# Tuning a nanobody against a Hyphomicrobiales RNA-binding protein

The target is an RNA-binding protein from Hyphomicrobiales, or possibly one domain of it: MANSRSCIVSRREMEKEALLRFVAGPDNRIYPDLKETLPGRGVWVEARRACVEQAVAKNLFARSLKAQVTAEEDLADTVGRLLADRAIQALALARKAGLVVTGFVKVDGTIRSNQASLLFHGSDAAQDGRRKLAQAITFVRKMGGDEVAVFDCWTSAEMGTALGLDAATHAAAMEGGATSALRRAVERWLAYEGKPAGNGPENGHAATAGKGGSGDLN

The starting nanobody, numbered sequentially along its chain: DVQLVESGGGLVQPGGSLRLSCAASGDTSGLFAEGWYRQAPGKQRELVATIIFNGFIIYADSVKGRFTISRDNAKNTVYLQMNSLRPEDTAVYYCNAALADSGGDYEKYWGQGTLVTVSS

Co-folded model of the target and the binder:
């Protein structure tokens, strides 16, 4: 109950984690409030780009607040940028916490020693490197290891910049609070943009998603 | 019951820089936004820049790329870094704060203003 709010677009009650808060400011404009720190009257929209676009197009902020307020035409783009920034910042924070390794050899070793919780490929990473790391994940799953969530939401240059490098073609994050926050931030961003959540190995997905054979090892 | 004190105004040549400061004191519960407005002689007061408490920033088109607003939460102080100043930036600059009440209305507070003159 206390963690539920009604979406002004769908009119359905949802958990706050699935919603975005918006607040009317003193200038009668609508502001996104991702951290839920702004005072004043808030309204909630399902955390998907299409829902925010619909709220703007149909003037639903003004209707819900019963006030003369204006949402910028590019509000959905602004929210997308904010979520993307939080996701990449969370990667940098996980690095500062000592939880991120980079480079194929270190990433492969971290996976094979059952220490990886997340795997990031550069979106521009070659299929061969992706396939080899998928094999490492499958190996660990067969030996009773933990699941590894896989993402390819950043270019190698973008990951590199966040990690203090020119480029990072692959990165692995080890379990910890900063890694949990990183996963939540990435998943929230990708869900907003209508993209798939983290999955098992990409081209080894028949070995992970279709086979599920790791479950039978226990 | 919030007081705002500006500083940093003065005379500067075109192309020069100034940094304005605004220190807030008193009860800042409900703070939504802080920012800078300016009023040139014979003109209406206009927005220059606003920083929302959650970090979101708005600039007037006329100052984008030249002015930077920032906030030091520990000092309750807002800054306006003004670079590449032009004669048309000449105005009295006012600090502003907007605090939300429980009804969703806003109380607005203003500083006394600080004069910025850009003259060759």

All structures and effects on binding here are computed predictions, not measurements.

## Variant 1

Q: What happens with F to M at position 53, in the nanobody's CDR2?

A: Computed binding goes up sharply, and this becomes the current lead. F53 grazes target T37 and L38, and M53 grazes only L38, but binder F56 gains packing against target P32 and L82. The flexible methionine may let the loop settle closer.

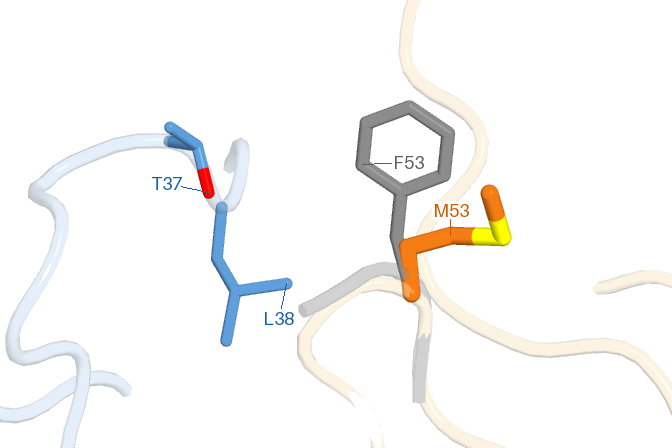
F to M at position 53 near target T37 and L38, with the old side chain gray, the new one orange and target residues blue. In every panel, a dashed line is a polar contact in that particular model; the text follows the consensus of the predictions, so the two can differ.

## Variant 2

Q: How about F to I at position 56 and I to N at 58 in CDR2, with A to R at 100 and Y to F at 106 in CDR3?

A: Predicted binding hardly moves, so the current lead stays. I56 loses target T78, N58 only brushes target R29 and Y31, and F106 lacks tyrosine's hydrogen bond to target A24. R100 adds hydrogen bonds to the backbone of target A24 and P39, so gains and losses may cancel.

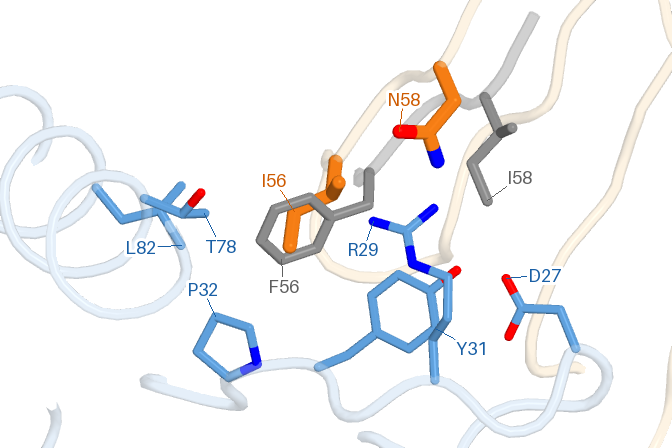
F to I at position 56 and I to N at 58, with target R29, Y31, P32, T78 and L82.

## Variant 3

Q: Suppose CDR2 takes I to E at position 52, N to T at 54, F to L at 56 and I to A at 58?

A: The variant is predicted to bind far worse, and the model cannot place it reliably. In the current lead, I52, F56 and I58 all rest against target Y31. Adding charge and trimming side chains plausibly spoils that hydrophobic cluster.

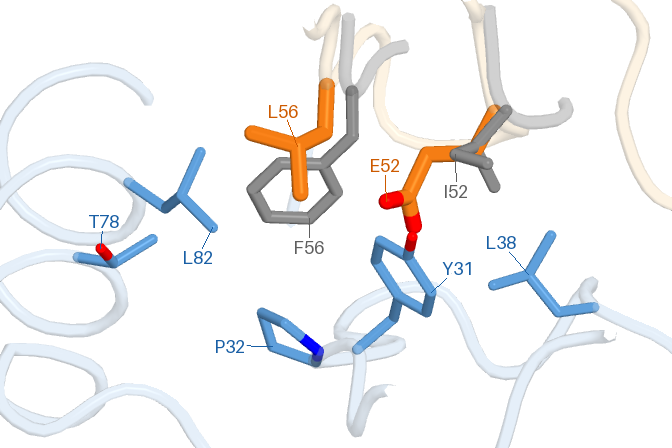
F to L at position 56 and I to E at 52, overlaid on the earlier pose near target Y31 and L38.

## Variant 4

Q: What does N to T at position 54 do alone?

A: It is expected to hurt. Threonine still lies against target L38 but loses asparagine's hydrogen bond to the backbone of target P32. Its hydroxyl probably cannot reach as far as the amide.

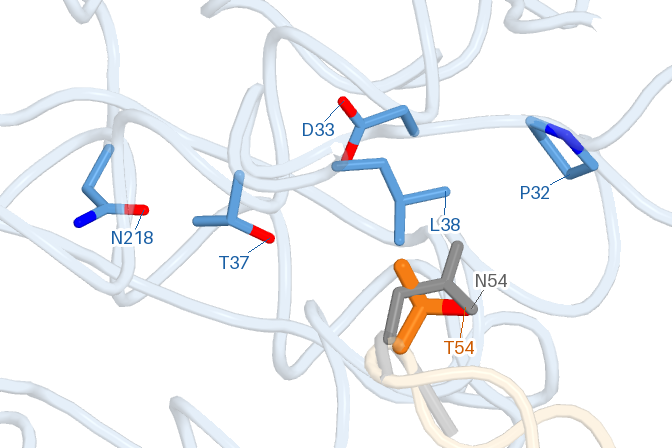
N to T at position 54, with target P32, D33 and L38.

## Variant 5

Q: In CDR3, what follows from A to L at position 98, G to K at 103, G to T at 104 and Y to A at 106?

A: Computed binding drops steeply, with no dependable pose. Alanine removes the ring that covers target G25 and P26, and leucine may crowd P26. The glycines, which skim target R41, may supply useful flexibility. These effects cannot be separated here.

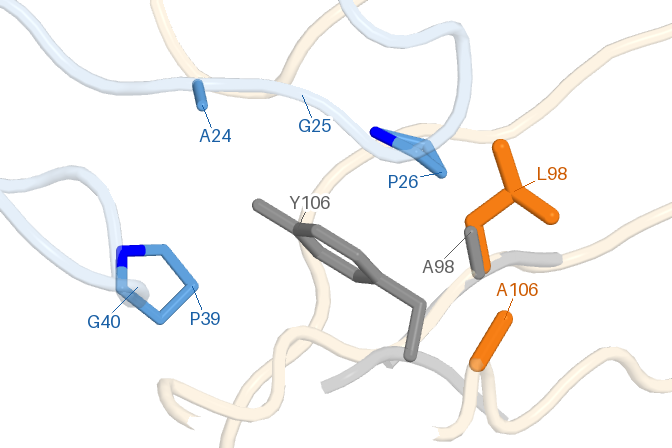
Y to A at position 106 and A to L at 98, overlaid on the earlier pose near target A24, G25 and P26.

## Variant 6

Q: And in CDR1, G to T at position 30 with L to H at 31?

A: The predicted effect is negative. Both positions make only glancing contact with target P39, before and after, so the contacts do not explain the loss.

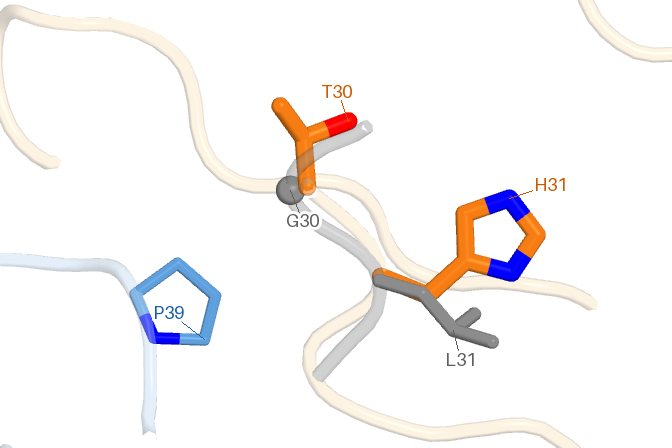
G to T at position 30 and L to H at 31, beside target P39.

## Variant 7

Q: What if L to T at position 31, N to G at 54, F to L at 56 and Y to P at 106 come together?

A: By the model, this variant is far less likely to bind, and its placement is uncertain. It gives up the side chains that hydrogen-bond to target P32 and A24, and the ring against target Y31. Glycine and proline may also reshape their loops.

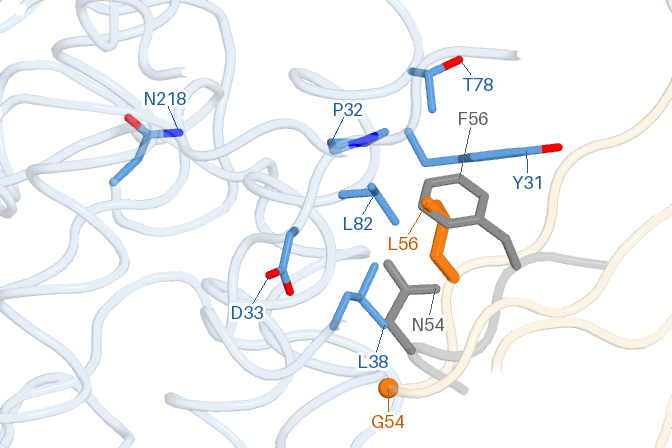
F to L at position 56 and N to G at 54, with target Y31, P32 and L38.

## Variant 8

Q: How does A to M at position 33, in CDR1, fare?

A: It is predicted to bind much worse. A33 has no stable contact with the target, and the variant yields no trustworthy pose, so contacts cannot tell us why methionine hurts in this background.

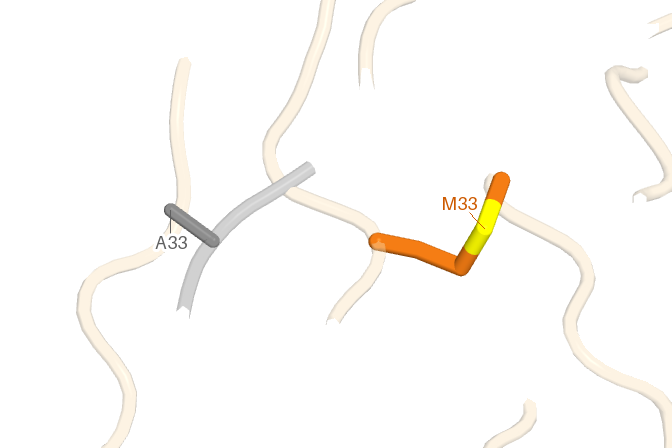
A to M at position 33, overlaid on the earlier pose, with no target residue close enough to draw.

## Variant 9

Q: Take L to D at position 31, A to Y at 98, G to Q at 104 and Y to T at 106. What results?

A: The predicted effect is strongly negative, leaving no clear pose. Binder A98 and Y106 both meet target P26 in the current lead. Enlarging one and shrinking the other may spoil that fit, though the other substitutions could contribute.

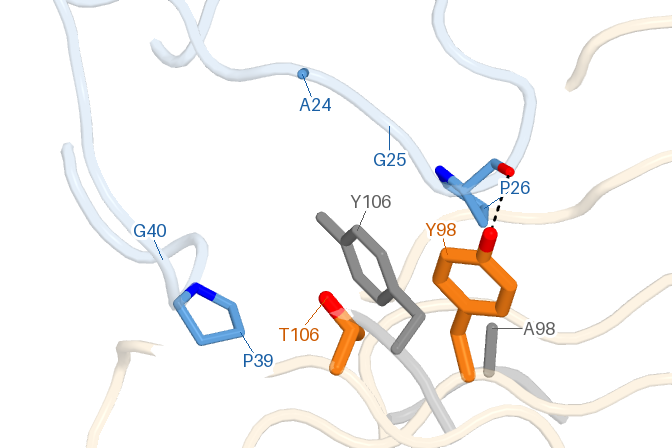
Y to T at position 106 and A to Y at 98, with target A24, G25 and P26.

## Variant 10

Q: What about I to P at position 58 with Y to G at 106?

A: Computed binding falls a long way, and the complex cannot be modelled with confidence. Glycine leaves no side chain to cover target G25 and P26, while proline may distort the binder's backbone beside target Y31.

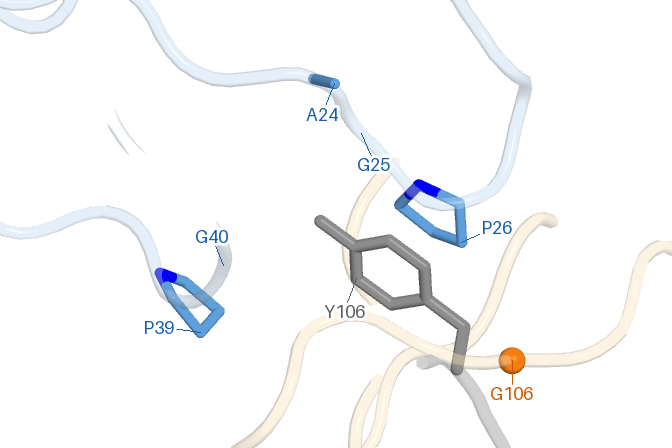
Y to G at position 106, with target A24, G25 and P26.

## Variant 11

Q: Where do I to L at position 52, F to K at 56, I to D at 58 and G to T at 104 take us?

A: They are expected to hurt greatly. L52 keeps its partners and T104 picks up target L65, but K56 loses target P32, T78 and L82, and D58 lets go of target Y31. Charged groups seem poorly suited to this largely nonpolar patch.

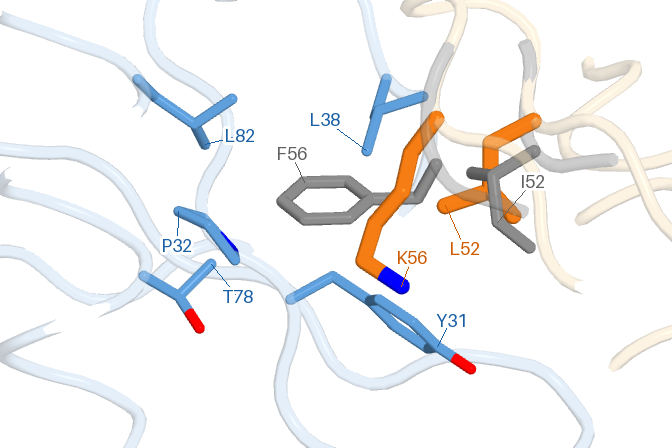
F to K at position 56 and I to L at 52, with target Y31, P32, L38, T78 and L82.

## Variant 12

Q: What comes of I to V at position 52 with G to E at 103?

A: The pair is predicted to bind better and joins M53 in the current lead. V52 still meets target Y31 and L38, and E103 only grazes target R41. A more comfortable fit for valine or a loose attraction between glutamate and arginine could be responsible, but the unchanged contacts do not decide.

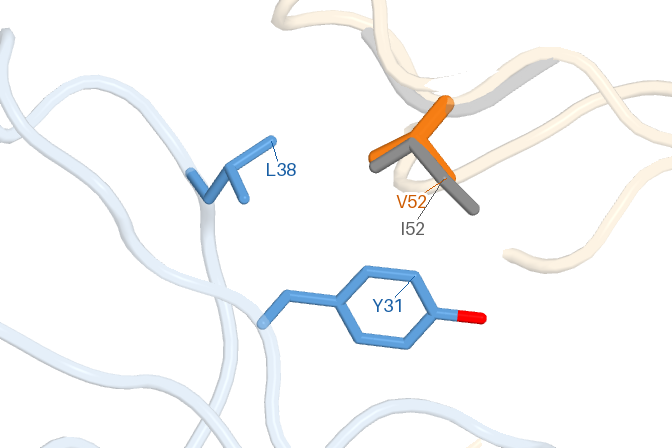
I to V at position 52, with target Y31 and L38.

## Variant 13

Q: How does this lead respond to N to L at position 54 and Y to F at 106?

A: Computed binding goes down. L54 lies against target D33, K35 and L38, and F106 stays on target G25 and P26, but the hydrogen bonds to target P32 and A24 disappear. The added packing apparently does not compensate.

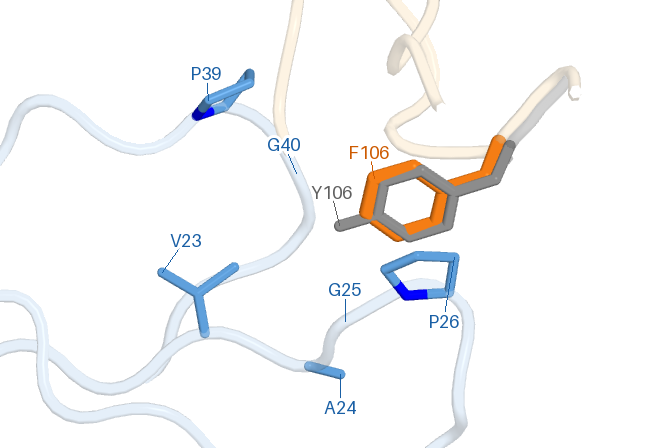
Y to F at position 106, with target A24, G25 and P26.

## Variant 14

Q: Consider F to W at position 32, N to Y at 54, F to V at 56 and Y to Q at 106. Which way does it go?

A: The model finds binding much less likely and settles on no reliable pose. All these positions sit in the interface. Binder F32 nestles among target V23, G25, P26, Y31, L38 and P39, where tryptophan may be too large, though its effect is not isolated.

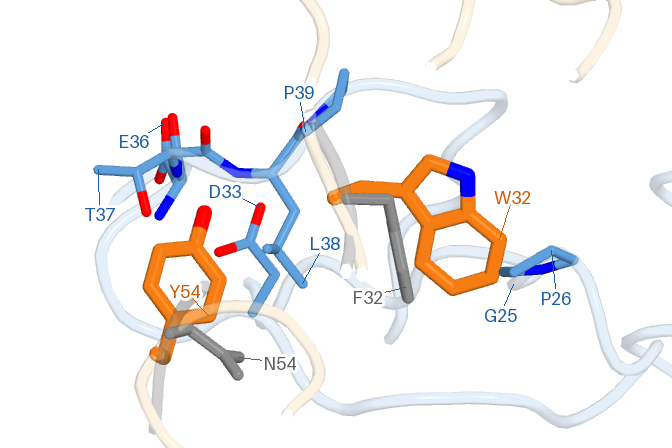
F to W at position 32 and N to Y at 54, overlaid on the earlier pose near target P26, L38 and P39.

## Variant 15

Q: What about A to M at position 33, I to N at 58, Y to F at 106 and K to N at 108?

A: The predicted effect is positive, and all four enter the current lead. M33 now presses against target P26 and Y31, and F106 trades its hydrogen bond to target A24 for packing. N58 gives up packing with target R29 and Y31, and N108 loses a faint contact with target P26.

Methionine 33 alone is strongly unfavorable in variant 8, so context matters. The accompanying substitutions, or the smaller V52, may make room for it.

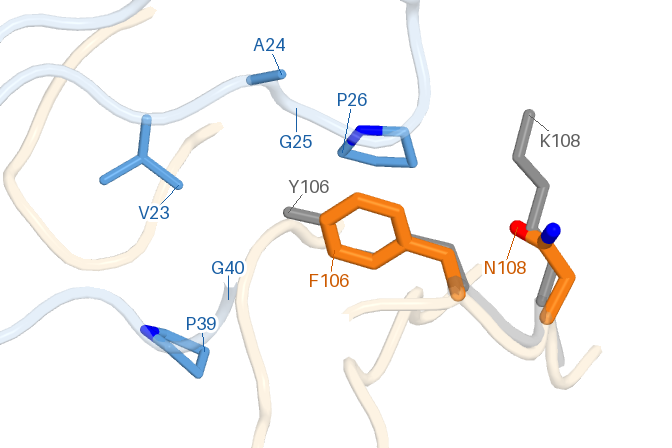
Y to F at position 106 and K to N at 108, with target A24, G25 and P26.

## Variant 16

Q: What happens with M to N at position 33 and N to A at 54?

A: The variant is predicted to bind worse. N33 leaves target Y31 and barely reaches P26, while A54 loses the hydrogen bond to target P32. Binder F56 and F106 also lose target T78 and A24, respectively, suggesting a wider loosening.

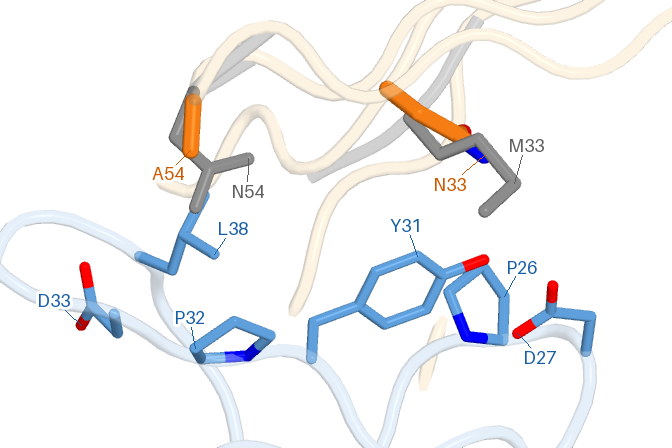
N to A at position 54 and M to N at 33, with target P26, Y31, P32 and L38.

## Variant 17

Q: And V to I at position 52, restoring the starting residue?

A: The reversal is expected to hurt. Both residues contact target Y31 and L38, so isoleucine's extra carbon may simply crowd the site. This isolates a preference for valine in this background.

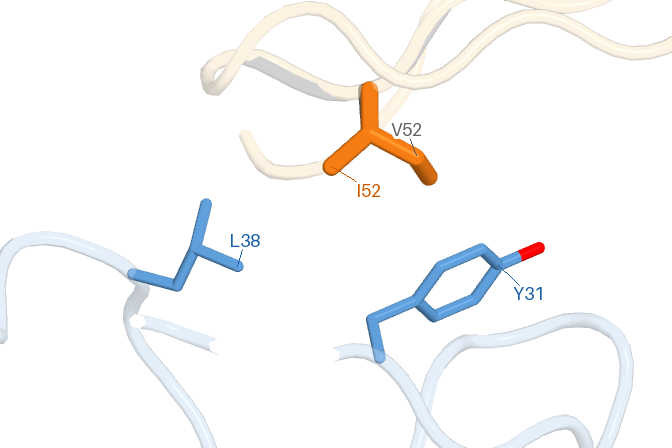
V to I at position 52, with target Y31 and L38.

## Variant 18

Q: How do M to K at position 33 and F to M at 56 fare?

A: Computed binding goes down sharply. K33 forms a salt bridge with target D27 and a hydrogen bond to target Y31, but methionine's packing is gone. M56 loses target L82, and binder F106 loses target A24. The polar gains probably cannot repay the lost packing and the cost of partly burying a charge.

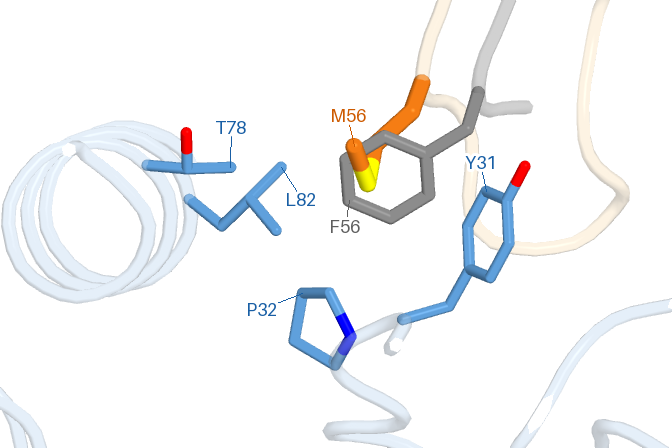
F to M at position 56, with target Y31, P32, T78 and L82.

## What this target wants

The best design is variant 15, which is predicted to bind far better than the start: DVQLVESGGGLVQPGGSLRLSCAASGDTSGLFMEGWYRQAPGKQRELVATIVMNGFINYADSVKGRFTISRDNAKNTVYLQMNSLRPEDTAVYYCNAALADSEGDFENYWGQGTLVTVSS

It carries A to M at position 33, I to V at 52, F to M at 53, I to N at 58, G to E at 103, Y to F at 106 and K to N at 108.

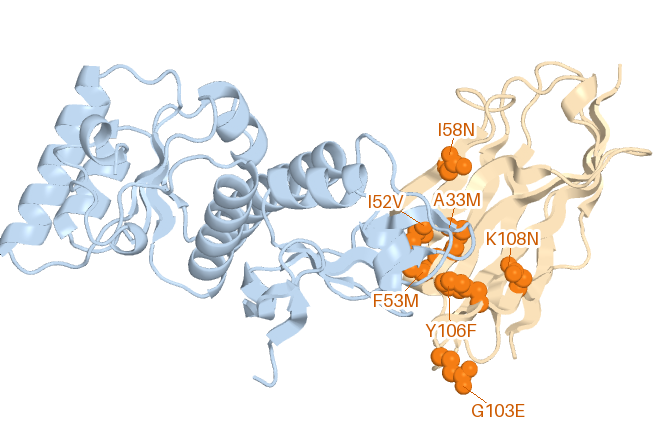
The final complex, with the target pale blue, the binder pale orange and side chains that differ from the start as orange spheres.

The predictions favor close hydrophobic packing around target P26, Y31 and L38. Binder F32, F56 and F106 supply rings, V52 is preferred to isoleucine, and the small A98 and A100 meet target P26 and P39. Position 106 appears to need an aromatic ring more than a hydroxyl. Methionine is favored over phenylalanine at 53, and suits 33 only in the right company. The polar residue to keep is binder N54, with its hydrogen bond to the backbone of target P32.

The predictions disfavor charge at binder positions 33, 52 and 56, bulk at 98 and loss of the ring at 106, although each of these warnings rests on variants with several substitutions at once.